# Side-chain choices in a minibinder against a bacterial protein-glutamate O-methyltransferase

Target sequence: MISAVRMFSNNFTSAQNQQRQDMINQRYNEIYSHELAHQRAGGSLAGGIVIERDANGIPVGGHVPIKMPALDKNNPDKTIKDANTVISSAMAPSDPSDQDYKVANQARSIKSQAEAYKNTHPEVGQKLDVRG

Starting minibinder, 93 residues: SDEDEDEEEVELILLFESEDGKKLKVEIEPLVGLDKKGNKIYRNPLFRVIDEDGNVILMFWAPGAKFTKEELINMTIEELKKNGMDDYKLTNQ

Here is the predicted structure of the unmutated complex.
């Protein structure tokens, strides 16, 4: 069915082909902008932007993986700072998804663990973070 | 009652082990449906990568529809690989 695929492409006018390409580009930009908001706010904790496409090459979605901080008992202030970064990343788009809220809530849980650890180990949270 | 905005059901659990014997658990939380043949299909999965200490170390999600179980497994393997956990092998499923 290779010939059938080429025949469908050849039946479009120049204007229809340009309109289709404009639609593809617009969808890509909308998705990319949403994921870029996550990535920019997530800084070093955010991974690469991934764009998902359907069988016709049309962008249908995207994601940015987020590294979650773990409690660092030697530096719980860094854990708190990184958790706040994840919360900001998850909430950065203007219309966060249900999954974005779940990511933010996971980071809030980690933040609470670090705060509780500081309350039971007051001498630990006073070290300077020279790595910055 | 059972509104969709507060769904906490983990549908799939994947277990991974590295050559060092380190373990990861990946919890996958999708909306579940059936195709016309009655096979499970998954929509909008959320993935949680959990280390041996119970820490969530990586999260990602995929918008979209009609993922198979095999597709969810492959997405997990690819994200682990991209995030420096390429020595981990699936031990269940």
């Amino acid at each position: 069915m290779i010939s059938a695929v080429r025949m469908f492409s050849n039946n479009f006018t120049s204007a229809q082909n340009q309109q289709r390409q404009d639609m593809i580009n617009q969808r890509y930009n909308e998705i990319y902008s949403h994921e870029l908001a996550h990535q920019r706010a997530g800084g070093s904790l955010a991974g690469g932007i991934v764009i998902e496409r359907d069988a016709n090459g049309i962008p249908v979605g995207g994601h940015v993986p987020i590294k979650m901080p773990a409690l660092d008992k030697n530096n719980p202030d860094k854990t708190i700072k990184d958790a706040n970064t994840v919360i900001s990343s998850a909430m950065a788009p203007s219309d966060p998804s249900d999954q974005d809220y779940k990511v933010a809530n996971q980071a809030r849980s980690i933040k609470s663990q670090a705060e509780a650890y500081k309350n039971t180990h007051p001498e630990v949270g006073q070290k300077l973070d020279v790595r910055g | 009652s059972d509104e969709d905005e507060d769904e906490e059901e983990v549908e799939l659990i994947l277990l991974f082990e590295s050559e060092d014997g380190k373990k990861l658990k990946v919890e996958i939380e999708p909306l579940v449906g059936l195709d016309k043949k009655g096979n499970k299909i998954y929509r909008n999965p959320l993935f949680r990568v959990i280390d041996e200490d119970g820490n969530v170390i990586l999260m990602f999600w995929a918008p979209g529809a009609k993922f198979t179980k095999e597709e969810l497994i492959n997405m997990t393997i690819e994200e682990l690989k991209k995030n420096g956990m390429d020595d981990y092998k699936l031990t269940n499923q």

The site on this methyltransferase included strand residues such as Glu52 and His63, a loop running from Val64 to Ala70, and helical residues including His38, Gln99, Asp100, Lys102, Val103 and Gln106. The binder met it with strands, loops and a helix.

All structures and binding effects described here were predicted by computation, not measured. Each variant was compared with its parent, the best design up to that point.

## N55L and M59Y

Binder Asn55 rested on target Ala70. Binder Met59 hydrogen-bonded backbone to backbone with target Ile66 and packed against Met68, Val103 and Gln106. With both replaced, predicted binding was weaker, and the starting design stayed. The variant had no reliable pose. A rigid tyrosine may fit poorly where flexible methionine lay, although N55L could also have been responsible.

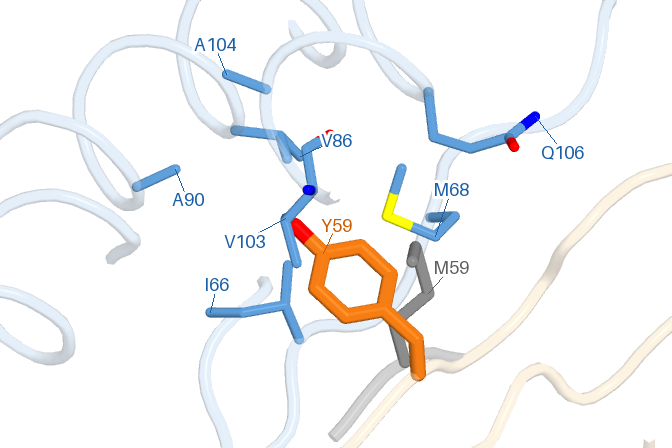
M59Y overlaid on the parent's pose, with the old side chain gray, the new one orange and target residues, including Ile66, Met68, Val103 and Gln106, blue. Dashes in these pictures mark polar contacts in a single prediction; the text follows the consensus of the predictions, so the two can differ.

## R48F

Arg48, on a binder strand, only grazed target Gln106. Phenylalanine here weakened predicted binding and was not kept. The complex could not be modelled with confidence; perhaps a stiff, nonpolar ring was hard to accommodate beside the glutamine.

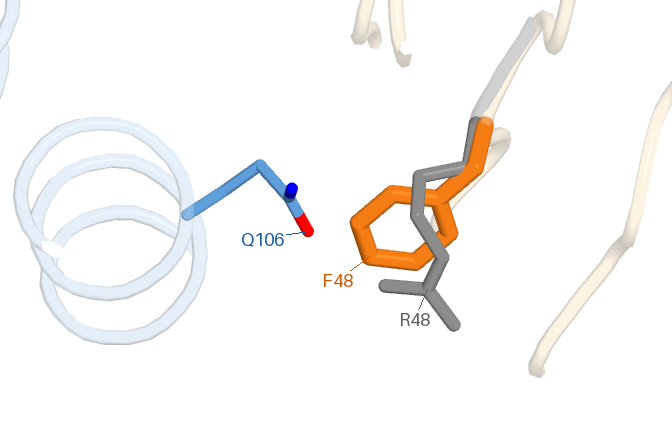
R48F laid onto the parent's pose, beside target Gln106.

## E79H and N83K

On the binder's helix, Glu79 hydrogen-bonded to target His63, and Asn83 brushed target Lys67. The double mutant was predicted to bind more weakly and was dropped. No dependable pose emerged. Histidine may have disturbed the hydrogen bond, or the new lysine may have been repelled by target Lys67.

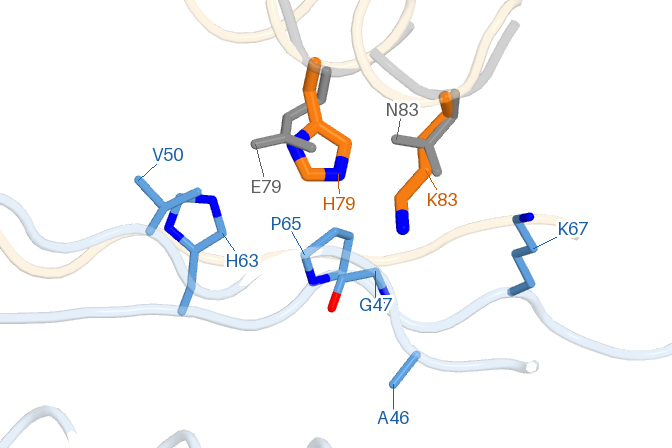
E79H and N83K placed on the parent's pose, near target His63, Pro65 and Lys67.

## R43K and F60W

Binder Arg43 had no lasting contact with the target, while Phe60, on a binder strand, lay against target Pro65. Predicted binding became much stronger, and this variant became the parent.

Lys43 made no consistent contact either, but Trp60 covered both target His63 and Pro65. Binder Phe67 also gained packing on target Glu52, and binder Glu79 on target Pro65. The larger indole surface was a plausible cause, though the two mutations were not separated.

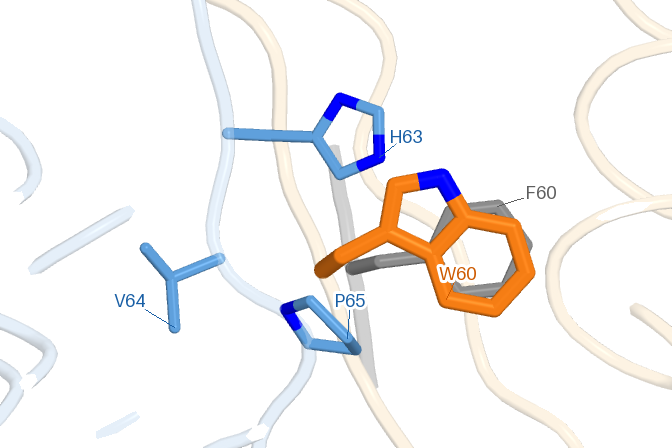
F60W with target His63, Val64 and Pro65.

## R48G

Glycine removed the binder side chain that skimmed target Gln106. Predicted binding was essentially unchanged, so the parent kept Arg48. Gly48 had no stable target contact. The arginine apparently contributed little, suggesting that the trouble with phenylalanine had been the added ring.

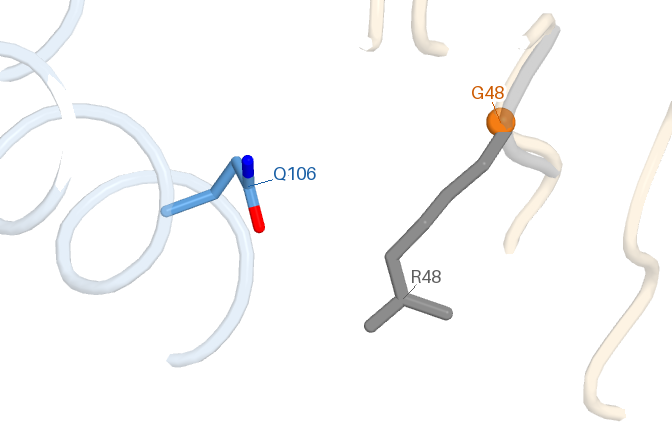
R48G next to target Gln106.

## P63I and E79A

Pro63, in a binder loop, lightly touched target Gly61, Gly62 and Gln99. Binder Glu79 bonded to target His63 and packed on Pro65. This pair made predicted binding much weaker and was discarded.

Ile63 only skimmed target Val60, Gly61 and Ser97. Ala79 lost its hold on the target, and binder Met75 no longer packed on target His63. Losing the hydrogen bond probably hurt, but so might losing proline's restraint on the loop.

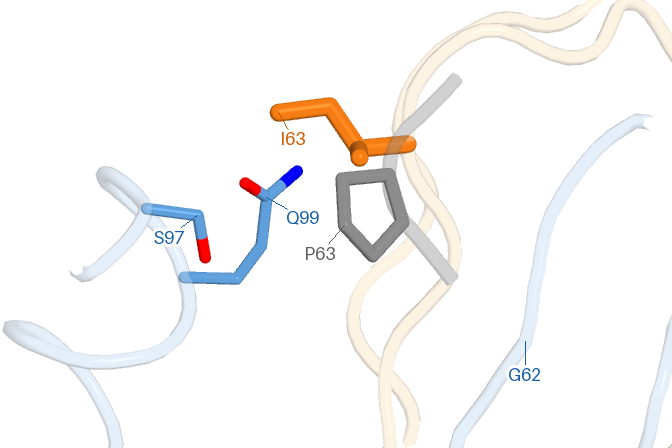
P63I among target Gly62, Ser97 and Gln99.

## I57H and M59F

Binder Ile57 and Met59 formed backbone hydrogen bonds with target Met68 and Ile66, respectively, and Met59 also packed on target Met68, Val103 and Gln106. Predicted binding was far weaker after the two mutations, and neither was retained.

The model found no convincing pose. Both aromatic replacements of Met59 had now accompanied a loss, hinting at limited room, but neither was tested alone. Histidine might also have unsettled the strand pairing.

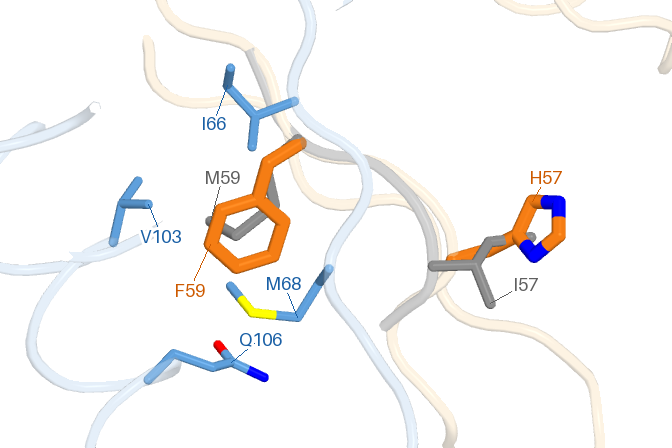
M59F and I57H with target Ile66, Met68, Val103 and Gln106.

## W60Y

Binder Trp60 spanned target His63 and Pro65. Tyrosine alone produced much weaker predicted binding, so tryptophan stayed. Tyr60 still reached target His63 but no longer packed on Pro65. Phenylalanine had covered only the proline, so the fused rings of tryptophan seemed necessary to cover both.

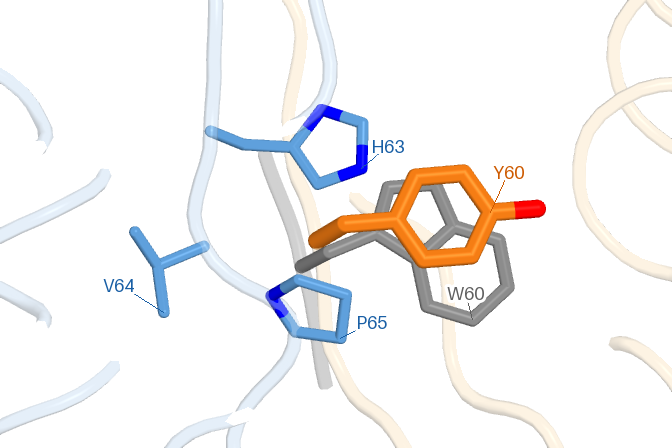
W60Y against target His63, Val64 and Pro65.

## E29R and E79D

Binder Glu29 formed a salt bridge with target Lys102, and binder Glu79 engaged target His63 and Pro65. Changing both left predicted binding about level, and the parent stood.

Arg29 made no persistent contact. The shorter Asp79 kept the hydrogen bond and packed on target His63 in place of Pro65. Binder Trp61 gained packing on target Ser97 and lost it on His38 and Val103. Unless the mutations offset each other, the salt bridge was dispensable, as exposed ion pairs often are.

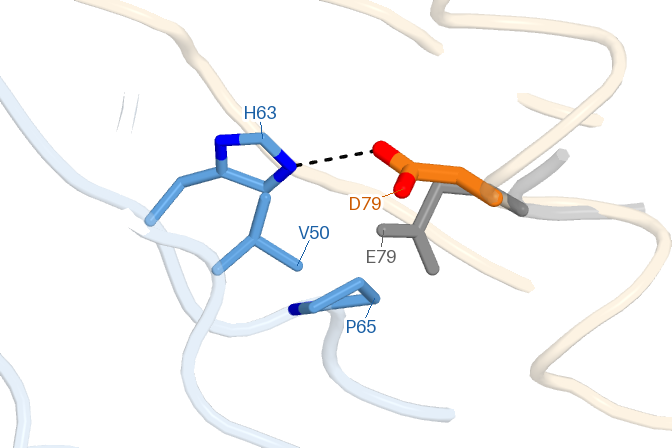
E79D near target Val50, His63 and Pro65.

## A62I and E79Q

Ala62, in a binder loop, made only glancing contact with target Glu52, Gly62 and His63. Binder Glu79 still bonded to target His63 and leaned on Pro65. Stronger predicted binding made this variant the next parent.

Ile62 packed on target Glu52, Gly61 and His63, while Gln79 preserved both of glutamate's contacts. Binder Val56, Met59 and Met75 lost packing on target Gln106, Val103 and Glu52, respectively. Isoleucine may have filled space that alanine left open, but removing the charge at 79 could also have helped.

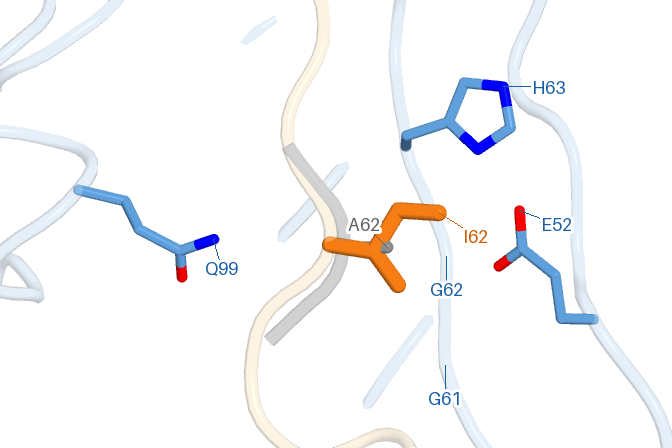
A62I with target Glu52, Gly61, Gly62, His63 and Gln99.

## N44D

Asn44, in a binder loop, made a backbone hydrogen bond to target Gln99. Aspartate made no appreciable difference to predicted binding and was not adopted. The bond persisted, probably because a main-chain interaction was little affected by swapping similarly shaped side chains.

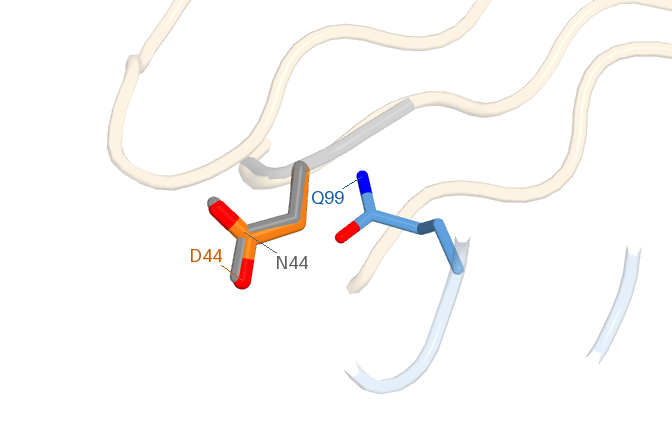
N44D beside target Gln99.

## A65R and M75H

Binder Ala65 sat in a loop against target Val60, and Met75, on the binder's helix, just reached target Glu52. The variant's predicted binding was much weaker, and it was set aside. Its placement on the target was uncertain. Arginine may have been too large for alanine's spot, though M75H could have contributed.

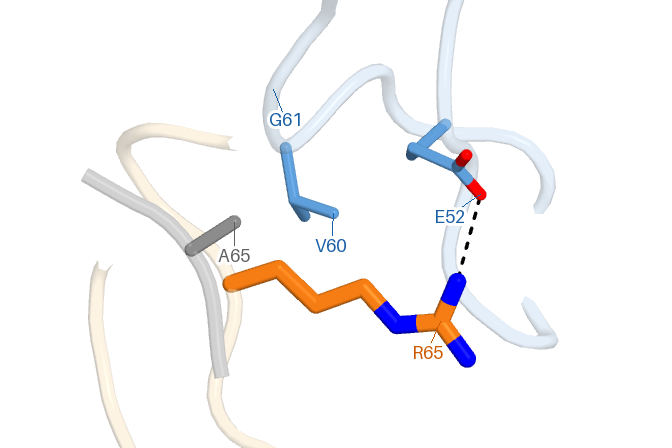
A65R near target Glu52, Val60 and Gly61.

## L58F and A65V

Leu58, on a binder strand, packed against target Pro65 and Lys67, while binder Ala65 touched target Val60. Enlarging both greatly weakened predicted binding, and the parent was retained. No trustworthy pose was obtained. Crowding at either position was plausible, although both larger residues tried at 65 came with a second mutation.

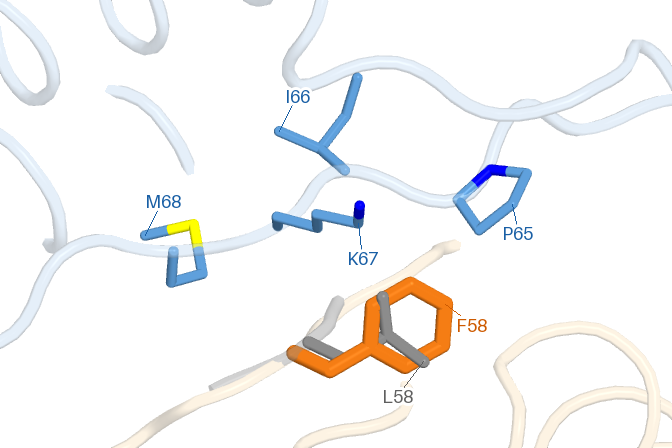
L58F superimposed on the parent's pose, along target Pro65, Ile66, Lys67 and Met68.

## L46H

Binder Leu46 lay on a strand, packed against target Lys102. With histidine there, predicted binding was far weaker, so leucine remained. The variant lacked a well-defined pose. Lysine has a long hydrocarbon stem beneath its charge, which leucine probably matched better than a polar ring did.

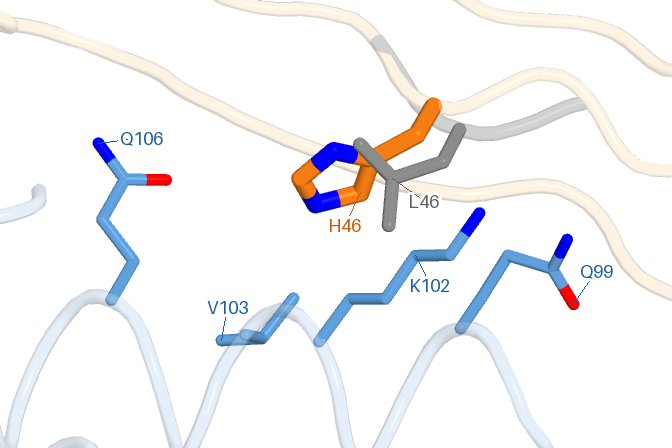
L46H amid target Gln99, Lys102, Val103 and Gln106.

## I57V

Binder Ile57 paired with target Met68 through the backbone. Trimming it to valine left predicted binding much the same, and the parent kept isoleucine. The hydrogen bond survived, presumably because both β-branched residues support a strand well.

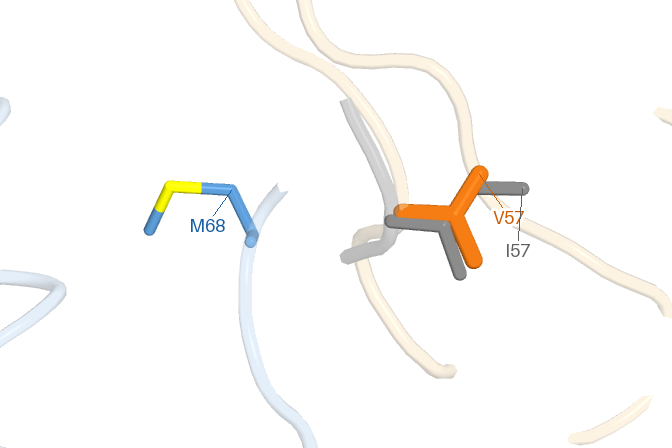
I57V alongside target Met68.

## N83S

Asn83, on the binder's helix, sat at the fringe of target Pro65 and Lys67. Serine gave stronger predicted binding and was carried forward. It made only faint contact with target Pro65. A smaller residue may have eased the approach to the target loop, consistent with the loss seen when lysine was tried alongside E79H, but the contacts did not explain the gain.

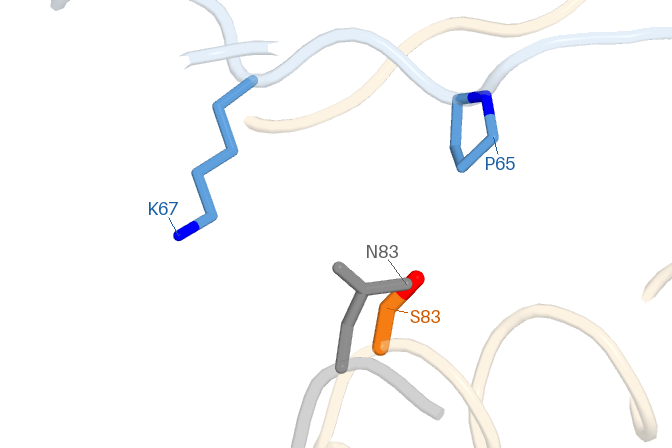
N83S near target Pro65 and Lys67.

## F67H

Phe67, in a binder loop, packed on target Glu52. Predicted binding was weaker with histidine, and phenylalanine was kept. His67 had no sustained target contact. Although histidine can hydrogen-bond to glutamate, this position seemed to benefit more from a nonpolar ring lying against it.

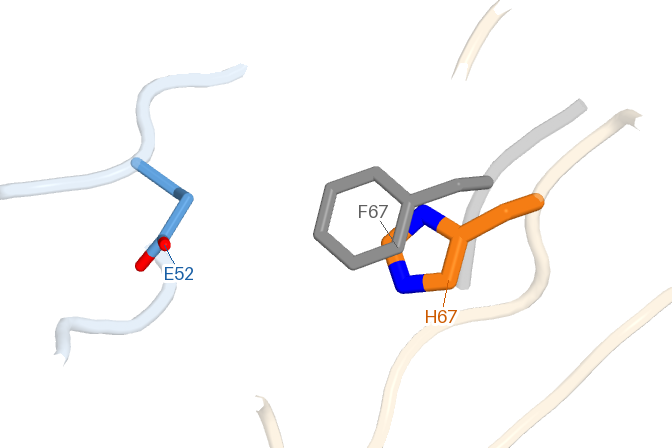
F67H beside target Glu52.

## The resulting design

The best design carried R43K, F60W, A62I, E79Q and N83S. Its predicted binding was much stronger than that of the starting design, and its interface was modelled with confidence.

Final sequence: SDEDEDEEEVELILLFESEDGKKLKVEIEPLVGLDKKGNKIYKNPLFRVIDEDGNVILMWWIPGAKFTKEELINMTIEQLKKSGMDDYKLTNQ

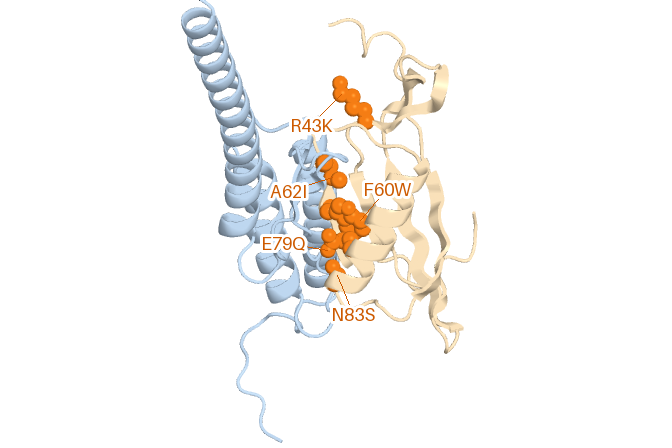
The whole final complex, with the target pale blue, the binder pale orange and side chains that differ from the start as orange spheres.

## What this target wants from a binder

The predictions favored a binder strand paired with the target loop, with binder positions 57 and 59 bonding to the backbones of target Met68 and Ile66. Isoleucine or valine served at 57. Leu58 and Met59 supplied aliphatic packing, and variants with rings at these three positions were predicted to bind more weakly, though always with a second mutation present. Binder Trp61, never mutated, packed on target His38, Ile66, Gln99 and Val103 and hydrogen-bonded to Asp100.

The clearest modelled preferences on the binder were tryptophan at 60, spanning target His63 and Pro65, leucine at 46 against target Lys102, and phenylalanine at 67 against target Glu52. Tyrosine at 60 and histidine at 46 or 67 were disfavored. The better designs also had isoleucine at 62 and a residue at 79 that held the hydrogen bond to target His63, as glutamine, glutamate and aspartate all did.

At the edges, the predictions favored a small serine at binder position 83, disfavored phenylalanine at 48 and, less certainly, argued for keeping Pro63 and Ala65. Charge changes at binder positions 29 and 44 appeared to matter little.